The target is an alkaline shock protein from Caloramator, possibly a single domain of it: METEINVNEMGQVKIAPEVISLIASMAVSEVQGVSDLTAGFTGDMLEKVGVKSPGKGIKVQLGENEVLIDVYLIVEYGVVIPELAKEVQRKVKLSVETMTGINVTQVNVHIQGVNFQKEVKDDDKLKK

The starting binder is an antibody Fv, with VH and VL each numbered sequentially: VH: QVHLEESGGGLVKPGGSLRLSCVASGFDFNFSALSWIRQAPGKGLEWLSYIGGLYGGTSNADSMKGRFTISRDNARSSLYLQVHSLRVEDTAVYYCARNNLDMKEGTLYLDHWGQGTLVTVSS VL: QSALTQPPSASGTPGQRVTISCSGSSSKIARLGLHWYQQLPGTAPKLLIYSDTKRASGVPDRFSGSRSGTSASLAISGLRSEDEADYYCAAFDETSYQTVFGTGTKVTVL

Structure prediction before any mutation:
């Protein structure tokens, strides 16, 4: 189901839920302490057999002029989960509303697990 | 190359109306948020209004008080500011600017500005 | 609309370092970082620095930004006559989707 965002002189401009989930996933990737987005067992199996899953770990539910977003994620060991969840909510809402103009009424954050891996001493990933 | 060009300013009597336009090129207008900013002669910058991408939610400064309406026409890559019930204190150069997202910090800044259009409100 | 406070003026001779402060009435606004705009005489504003420290494309590295607590600073090292302009800081409040500009600082090159 597509969110119908705008009608102009040339006709309707519609935005697919997959675009919203992509924007949301980009915002989540910028939150310090998020290790990964997870689609859960079923989604990960589909990726292994070559089915692409854009917006992995993001569920988008459409309403009239508004959307509800569910985010499923793995966090790094040692994060303050309530604070991380608030930052995920803030950045997802900001990014989606800035780019699409859709009112984001809820961002529900589902912590699916914790990554216990030791940090690697190279200059990858997240700054601390 | 990003370009923004305002037009529609001019001399208007108090109580009059104008529609300011901003034509954009060189970027994906449909998914870009935009703002109007004004500057009275010899004064500082005053942010007026924001419109989000595509079907944009809006935000307006209290100073607009329902007299100004922001809108966008994505087919024409154009941003508008409809100004009503103009007063002498609305005399200013009006700028459009593109909001860019710093996704890492979660903030917006104005990365490209037009050259402005002058509105003079005088009897 | 909350103001960001800047000194009304600053000056220096060519080659000197000039700093401009910007302080907000709310630490929540300053949390997201501050942006800096340059307005040369008779022209539109231009982005210099965003998110406290990040230089916009094409801005020379003699322009730098920093933040300490609720205050931010723009520094111009190696001051040149072409740096004579008005400088504005700004903050964005993502909750209200409003931008607040500072009061502006006129930099004069002596």
């Amino acid at each position: 189901m597509e969110t119908e965002i705008n009608v102009n002189e040339m006709g309707q401009v519609k935005i697919a839920p997959e675009v919203i989930s992509l924007i949301a996933s980009m915002a989540v990737s910028e939150v310090q302490g998020v290790s990964d987005l997870t689609a859960g067992f079923t989604g990960d199996m589909l990726e292994k057999v070559g089915v692409k899953s854009p917006g992995k770990g993001i569920k988008v539910q459409l309403g009239e002029n508004e959307v509800l977003i569910d985010v499923y994620l793995i966090v790094e060991y040692g994060v303050v989960i309530p604070e991380l969840a608030k930052e995920v909510q803030r950045k997802v809402k900001l990014s989606v509303e800035t780019m699409t103009g859709i009112n984001v009424t809820q961002v529900n954050v589902h912590i699916q697990g914790v990554n216990f891996q030791k940090e690697v001493k190279d200059d990858d990933k997240l700054k601390k | 190359q990003v370009h923004l060009e305002e037009s529609g300013g001019g001399l208007v009597k108090p109580g009059g109306s104008l529609r300011l336009s901003c034509v954009a090129s060189g970027f994906d207008f449909n998914f870009s948020a935009l703002s109007w900013i004004r500057q009275a002669p010899g004064k500082g910058l005053e942010w007026l209004s924001y419109i989000g991408g595509l079907y944009g939610g809006t935000s307006n400064a209290d100073s607009m008080k329902g007299r100004f309406t922001i809108s966008r026409d994505n087919a024409r890559s154009s941003l508008y500011l409809q100004v009503h019930s103009l007063r002498v204190e609305d005399t200013a150069v009006y700028y459009c600017a593109r909001n860019n997202l710093d996704m890492k910090e979660g903030t917006l800044y104005l990365d490209h500005w037009g050259q402005g259009t002058l509105v003079t409100v005088s009897s | 609309q909350s103001a960001l406070t800047q000194p009304p003026s600053a000056s220096g001779t060519p080659g000197q370092r000039v700093t401009i402060s910007c302080s907000g009435s709310s630490s929540k606004i300053a949390r997201l970082g501050l942006h800096w705009y340059q307005q040369l005489p008779g022209t539109a504003p231009k982005l210099l620095i965003y998110s406290d420290t990040k230089r916009a494309s094409g801005v020379p590295d003699r322009f730098s930004g920093s933040r300490s607590g609720t205050s931010a600073s723009l520094a111009i090292s190696g001051l040149r006559s072409e740096d004579e302009a008005d400088y504005y800081c700004a903050a964005f409040d993502e909750t209200s989707y409003q931008t607040v500009f500072g009061t502006g600082t006129k930099v004069t090159v002596l």

Every structure and outcome here is a computational prediction, and none has been measured in an assay.

## Variant 1

VH Y55Q comes with VL R31S and Y97K. VH Tyr55, in CDR-H2, rests against target Asn6 and shares a backbone hydrogen bond with target Thr100. VL Tyr97, in CDR-L3, contacts target Leu94 and hydrogen-bonds to target Glu97, while VL Arg31 has no steady partner.

Adding these mutations should make binding weaker. The variant cannot be placed reliably on the target, so no new contacts show which mutation is responsible.

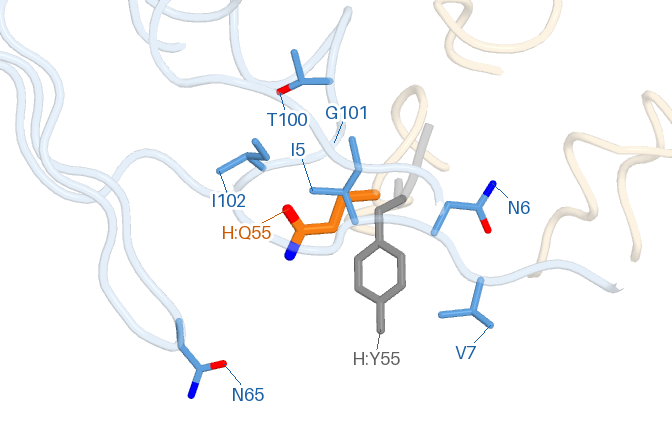
VH Y55Q is shown near target Asn6 and Thr100, with the old side chain gray, the new one orange and target residues blue. Dashes in these pictures mark polar contacts in a single prediction; the text follows the consensus of the predictions, so the two can differ.

## Variant 2

VH Y55R replaces the same tyrosine beside target Asn6, and VH G56Y replaces a glycine that only grazes target Thr100 and Gly101.

Predicted binding falls far behind that of the starting design, and the complex has no dependable arrangement. A new charge next to a new aromatic ring may be more than this loop can accommodate.

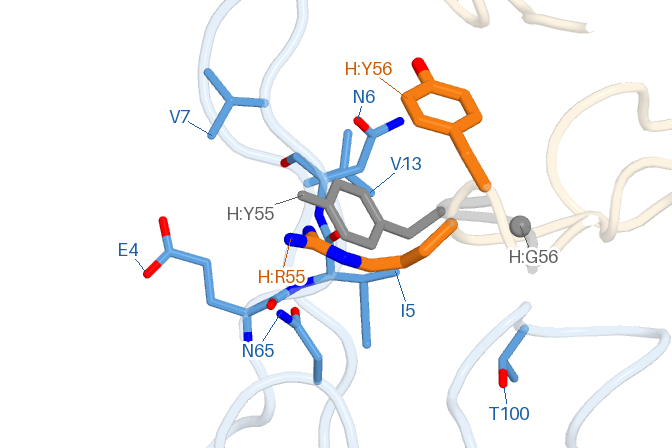
VH Y55R and G56Y are overlaid on the earlier pose near target Ile5, Asn6 and Thr100.

## Variant 3

VH Y50N and Y55I remove two aromatic rings. VH Tyr50 brushes target Glu97 and Thr98, and VH Tyr55 lies against target Asn6.

After these mutations, the binder likely binds far more loosely. Its position becomes uncertain, and this comparison cannot separate the two changes.

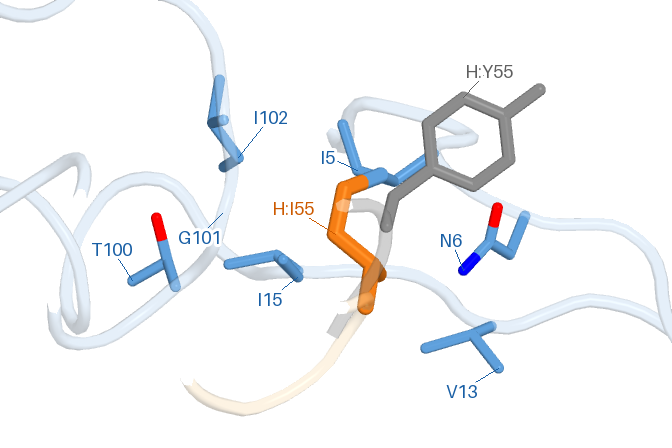
VH Y55I appears with target Ile5, Asn6, Thr100 and Gly101.

## Variant 4

VH F31V shrinks the CDR-H1 side chain lying against target Met99. Alongside it, VH T107M lengthens a CDR-H3 residue at the edge of target Leu94.

This variant is predicted to be much the weaker binder, with no well-defined complex. Aromatic rings pair well with methionine, and valine may be too short to keep that contact, though crowding by VH Met107 could also contribute.

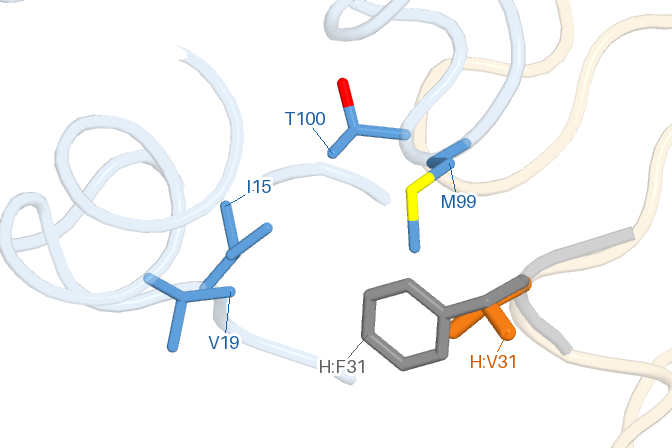
VH F31V is overlaid on the earlier pose near target Val19 and Met99.

## Variant 5

VH G53L and L54S alter adjacent CDR-H2 residues. VH Gly53 makes backbone hydrogen bonds with target Thr98 and Gly101, and VH Leu54 nestles against target Val13, Ile15 and Thr100.

Once both are in the sequence, affinity is expected to be far lower. No reliable binding mode emerges. Replacing glycine may obstruct the close approach of the backbones, while serine would cover the hydrophobic patch poorly.

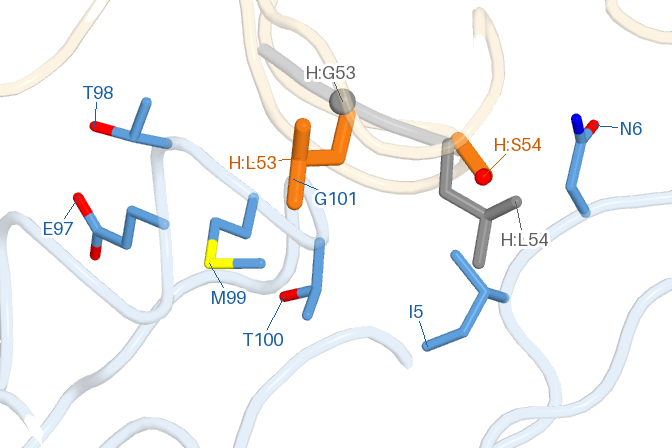
VH G53L and L54S are overlaid on the earlier pose near target Thr98, Thr100 and Gly101.

## Variant 6

VH G53R and Y55G join VL Y97A. The original VH residues bond to the target backbone at Thr98, Thr100 and Gly101, and the VL tyrosine meets target Leu94 and Glu97.

These mutations should make binding much weaker, so the starting design remains the best so far. With the complex unresolved, one can only suspect that adding bulk at a tight spot and stripping two contacting rings are both costly.

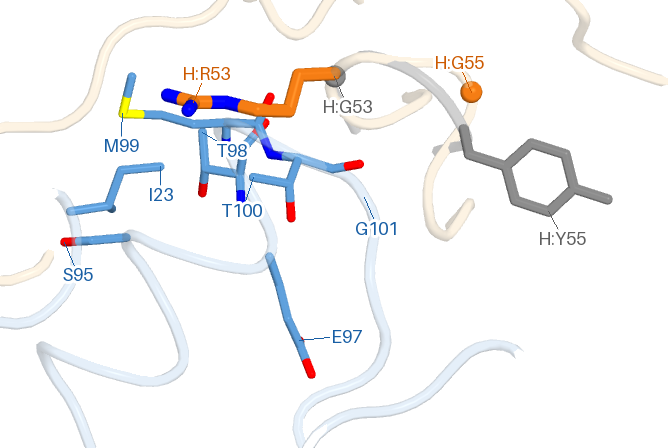
VH G53R and Y55G are overlaid on the earlier pose near target Thr98, Thr100 and Gly101.

## Variant 7

VH Y55I now appears alone, replacing the tyrosine that touches target Asn6 and bonds through its backbone to target Thr100.

Predicted binding far surpasses that of the starting design, making this the best design so far. VH Ile55 contacts target Ile5, Asn6 and Gly101, although the backbone bond is not evident here. A compact, branched hydrophobe probably fits this surface better than a long ring with a polar tip. Variant 3 differs only by VH Y50N, which implicates that mutation in its loss, despite the light contacts of VH Tyr50.

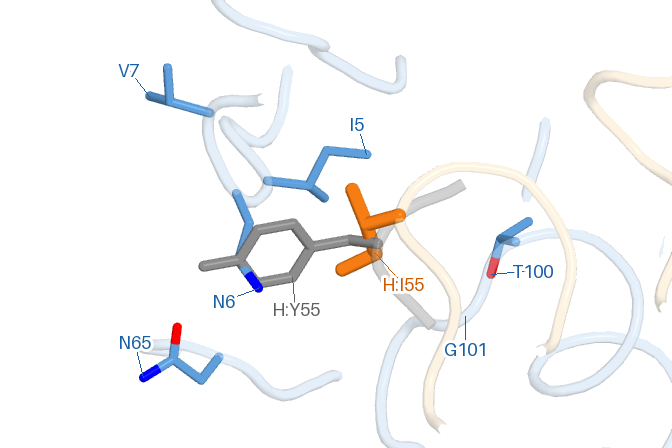
VH Y55I is shown beside target Ile5, Asn6 and Gly101.

## Variant 8

With VH Ile55 carried forward, this variant adds VH A33V, VL F92L and VL Y97S. VH Ala33 grazes target Thr98. Both VL rings contact target Leu94, and the tyrosine also hydrogen-bonds to target Glu97.

After these changes, the binder likely holds the target far more loosely. VH Val33 meets target Thr98, and VL Leu92 and VH Leu108 meet target Leu94, but VL Ser97 hardly reaches that leucine and loses the bond to target Glu97. VH Phe31 leaves target Met99, and the salt bridge from VL Glu94 to target Arg90 breaks. VL Arg31 pairs with target Glu87 but approaches the like-charged target Arg90. The interface seems to shift, losing more than it gains.

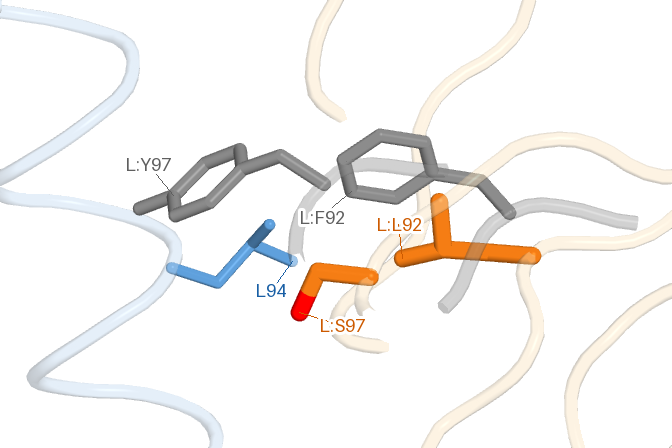
VL Y97S and F92L are shown near target Leu94, with the old binder overlaid on the new pose.

## Variant 9

VH G53Q accompanies VL F92M and E94D. The glycine bonds to the backbone of target Thr98, the phenylalanine touches target Leu94, and the glutamate forms a salt bridge with target Arg90.

Built from the best design so far, this variant is computed to be a far weaker binder, with no settled placement. Glutamine may crowd the backbone contact, and aspartate keeps the charge but may lack the reach of glutamate.

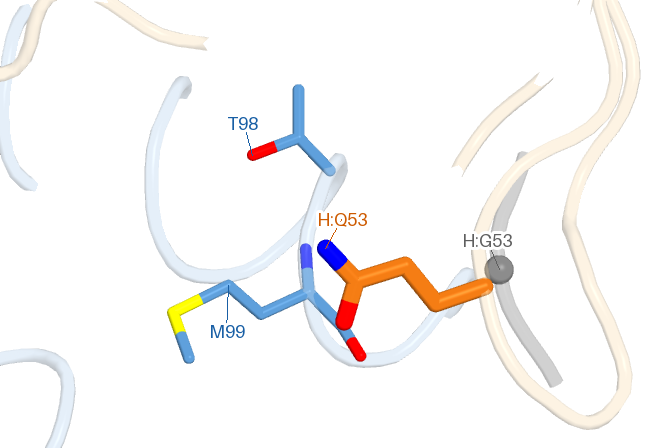
VH G53Q appears beside target Thr98 and Met99.

## Variant 10

VH G53S alone adds a small side chain where the binder's backbone bonds to that of target Thr98.

Once serine is in place, predicted affinity is far lower, and the binder has no reliable position. This isolates the glycine's importance. The site probably lacks room for a side chain or needs a backbone shape that favors glycine, consistent with the variants carrying leucine, arginine and glutamine there.

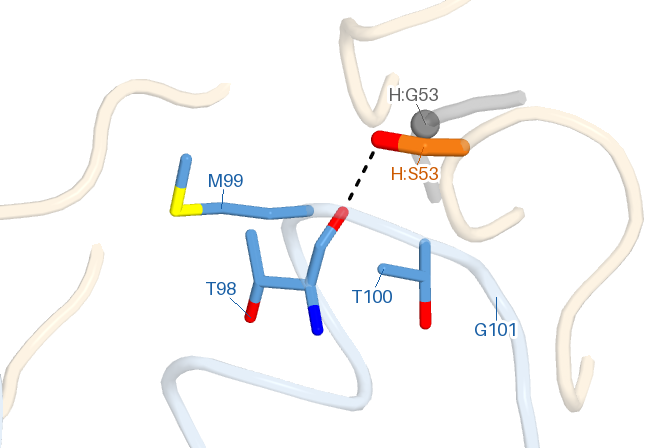
VH G53S is shown with target Thr98, Met99, Thr100 and Gly101.

## Variant 11

VH G57D puts a charge where glycine skims target Gly101. VL Y97H changes the ring that contacts target Leu94 and bonds to target Glu97.

Adding this pair should weaken binding greatly. The complex is too uncertain to supply an explanation, though aspartate might strain CDR-H2 and histidine might not reproduce the tyrosine's contacts.

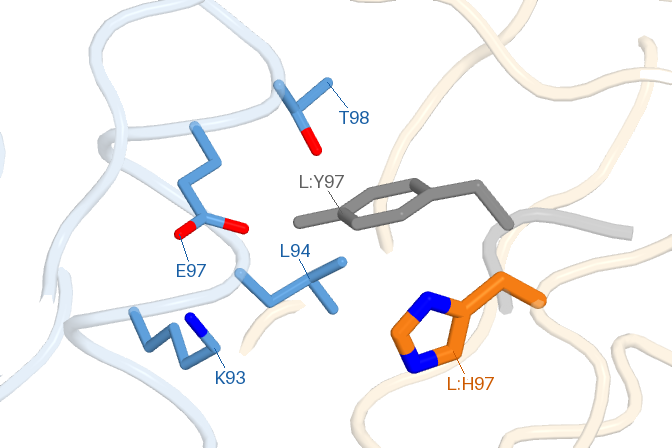
VL Y97H is overlaid on the earlier pose near target Leu94 and Glu97.

## Variant 12

VH G52S is paired with VL Y97K. VH Gly52 only brushes target Thr98, while VL Tyr97 engages target Leu94 and Glu97.

Modelled binding surpasses that of the best design so far, and both mutations are kept. VH Ser52 sits against target Thr98, and VL Lys97 forms a salt bridge with target Glu97. Contacts from VH Met103 to target Ala27 and from VL Phe92 to target Leu94 disappear. Closer packing, charge pairing or both may outweigh those losses. VL Y97K also occurs in variant 1, so its accompanying mutations evidently matter.

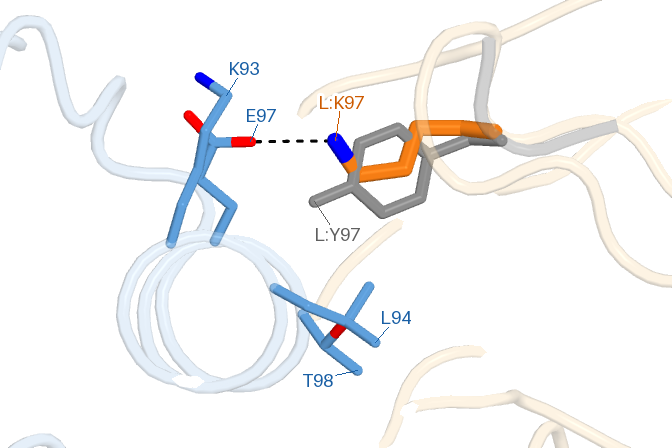
VL Y97K appears with target Lys93, Leu94 and Glu97.

## Variant 13

VH S52K and G53S change the serine resting on target Thr98 and the glycine bonded to that residue's backbone.

After these mutations, binding is likely far looser, and no trustworthy arrangement emerges. VH G53S could account for this by itself, as variant 10 suggests, so the lysine's effect is unknown.

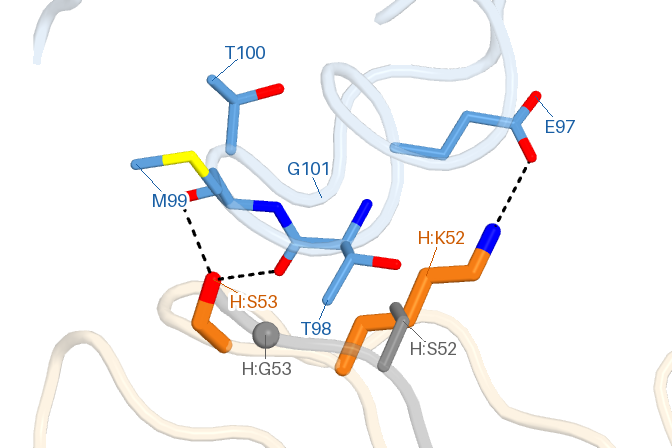
VH G53S and S52K are shown near target Glu97, Thr98 and Gly101.

## Variant 14

VH L54I moves the branch point of the side chain touching target Ile15 and Thr100.

The variant is predicted to bind about as well as the best design so far, and it is not carried forward. Isoleucine keeps the same partners, suggesting that this patch accepts either hydrophobic shape.

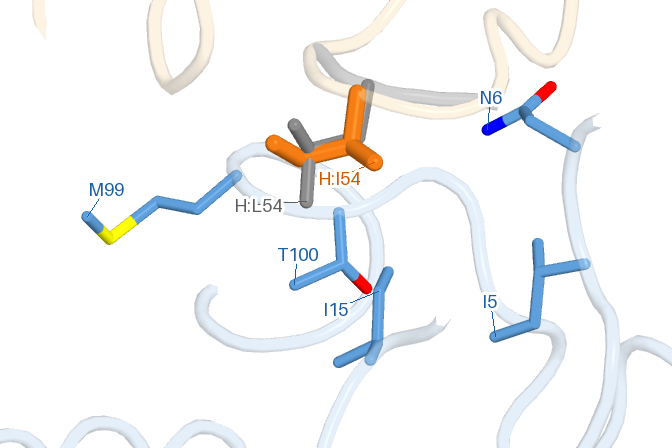
VH L54I appears beside target Ile15 and Thr100.

## Variant 15

VH L54I returns with VL R31G and T95D. VH Leu54 contacts target Ile15 and Thr100, whereas neither VL residue touches the target consistently.

With all three in the sequence, affinity is expected to be higher, and they are kept. VH Ile54 retains the leucine's partners, and the new VL residues still make no steady contact. Elsewhere, VH Leu101 gains contacts with target Thr98 and Met99, while VH Glu105 loses its backbone hydrogen bond to target Arg90. Since VH L54I alone changes little, the gain probably involves the VL mutations. Their contacts do not explain it, though a more negative VL surface might suit target Arg90.

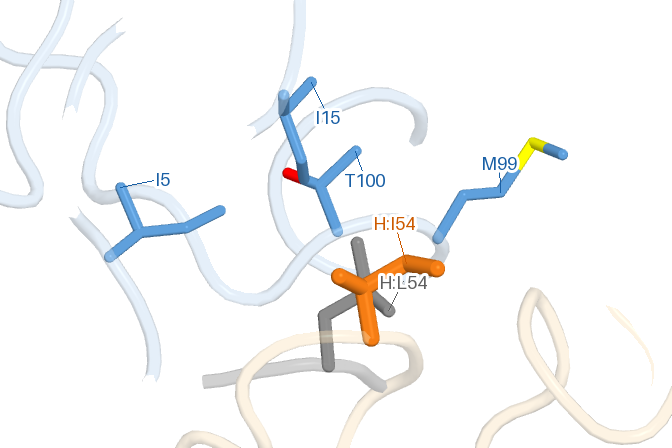
VH L54I is shown among target Ile5, Ile15, Met99 and Thr100.

## The resulting design

Variant 15 is the best overall and is predicted to bind far better than the start. It carries VH G52S, L54I and Y55I, with VL R31G, T95D and Y97K.

Its sequence is: VH: QVHLEESGGGLVKPGGSLRLSCVASGFDFNFSALSWIRQAPGKGLEWLSYISGIIGGTSNADSMKGRFTISRDNARSSLYLQVHSLRVEDTAVYYCARNNLDMKEGTLYLDHWGQGTLVTVSS VL: QSALTQPPSASGTPGQRVTISCSGSSSKIAGLGLHWYQQLPGTAPKLLIYSDTKRASGVPDRFSGSRSGTSASLAISGLRSEDEADYYCAAFDEDSKQTVFGTGTKVTVL

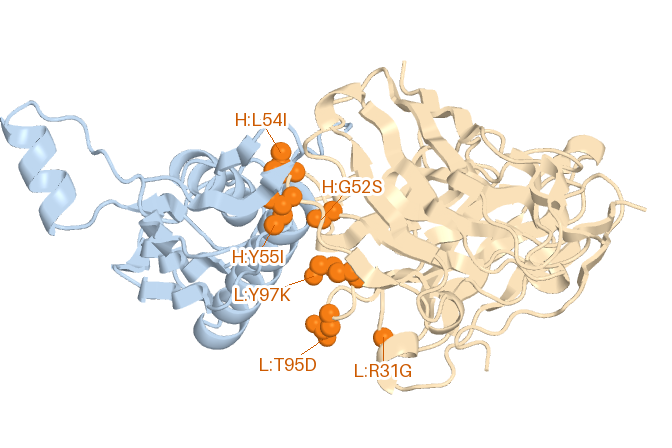
The whole final complex shows the target in pale blue and the binder in pale orange, with side chains that differ from the start as orange spheres.

## What the target wants

The predictions favor a CDR-H2 loop that closely follows the target backbone from Thr98 to Gly101. This means glycine at VH 53 and, less certainly, a small residue such as serine at VH 52. Leucine or isoleucine at VH 54 covers target Ile15. Isoleucine at VH 55, the only gain traced to a single mutation, meets target Ile5, Asn6, Gly101 and Ile102 in the final design.

Along the target's helices, the favored design places VH Phe31 against target Val19 and Met99, VH Leu101 and Leu108 around target Leu94 and Thr98, and VH Met103 against target Met26 and Glu30. The CDR-H3 backbone hydrogen-bonds to target Arg90 and Lys91. Complementary charges complete the interface, with VL Glu94 facing target Arg90 and VL Lys97 facing target Glu97.

The predictions argue most clearly against adding a side chain at VH 53 or replacing VH Tyr50 with asparagine. Shrinking VH Phe31, enlarging VH Gly56 or Gly57, and shortening the side chains at VL 94 or 97 also look unfavorable, though that evidence comes only from combined mutations.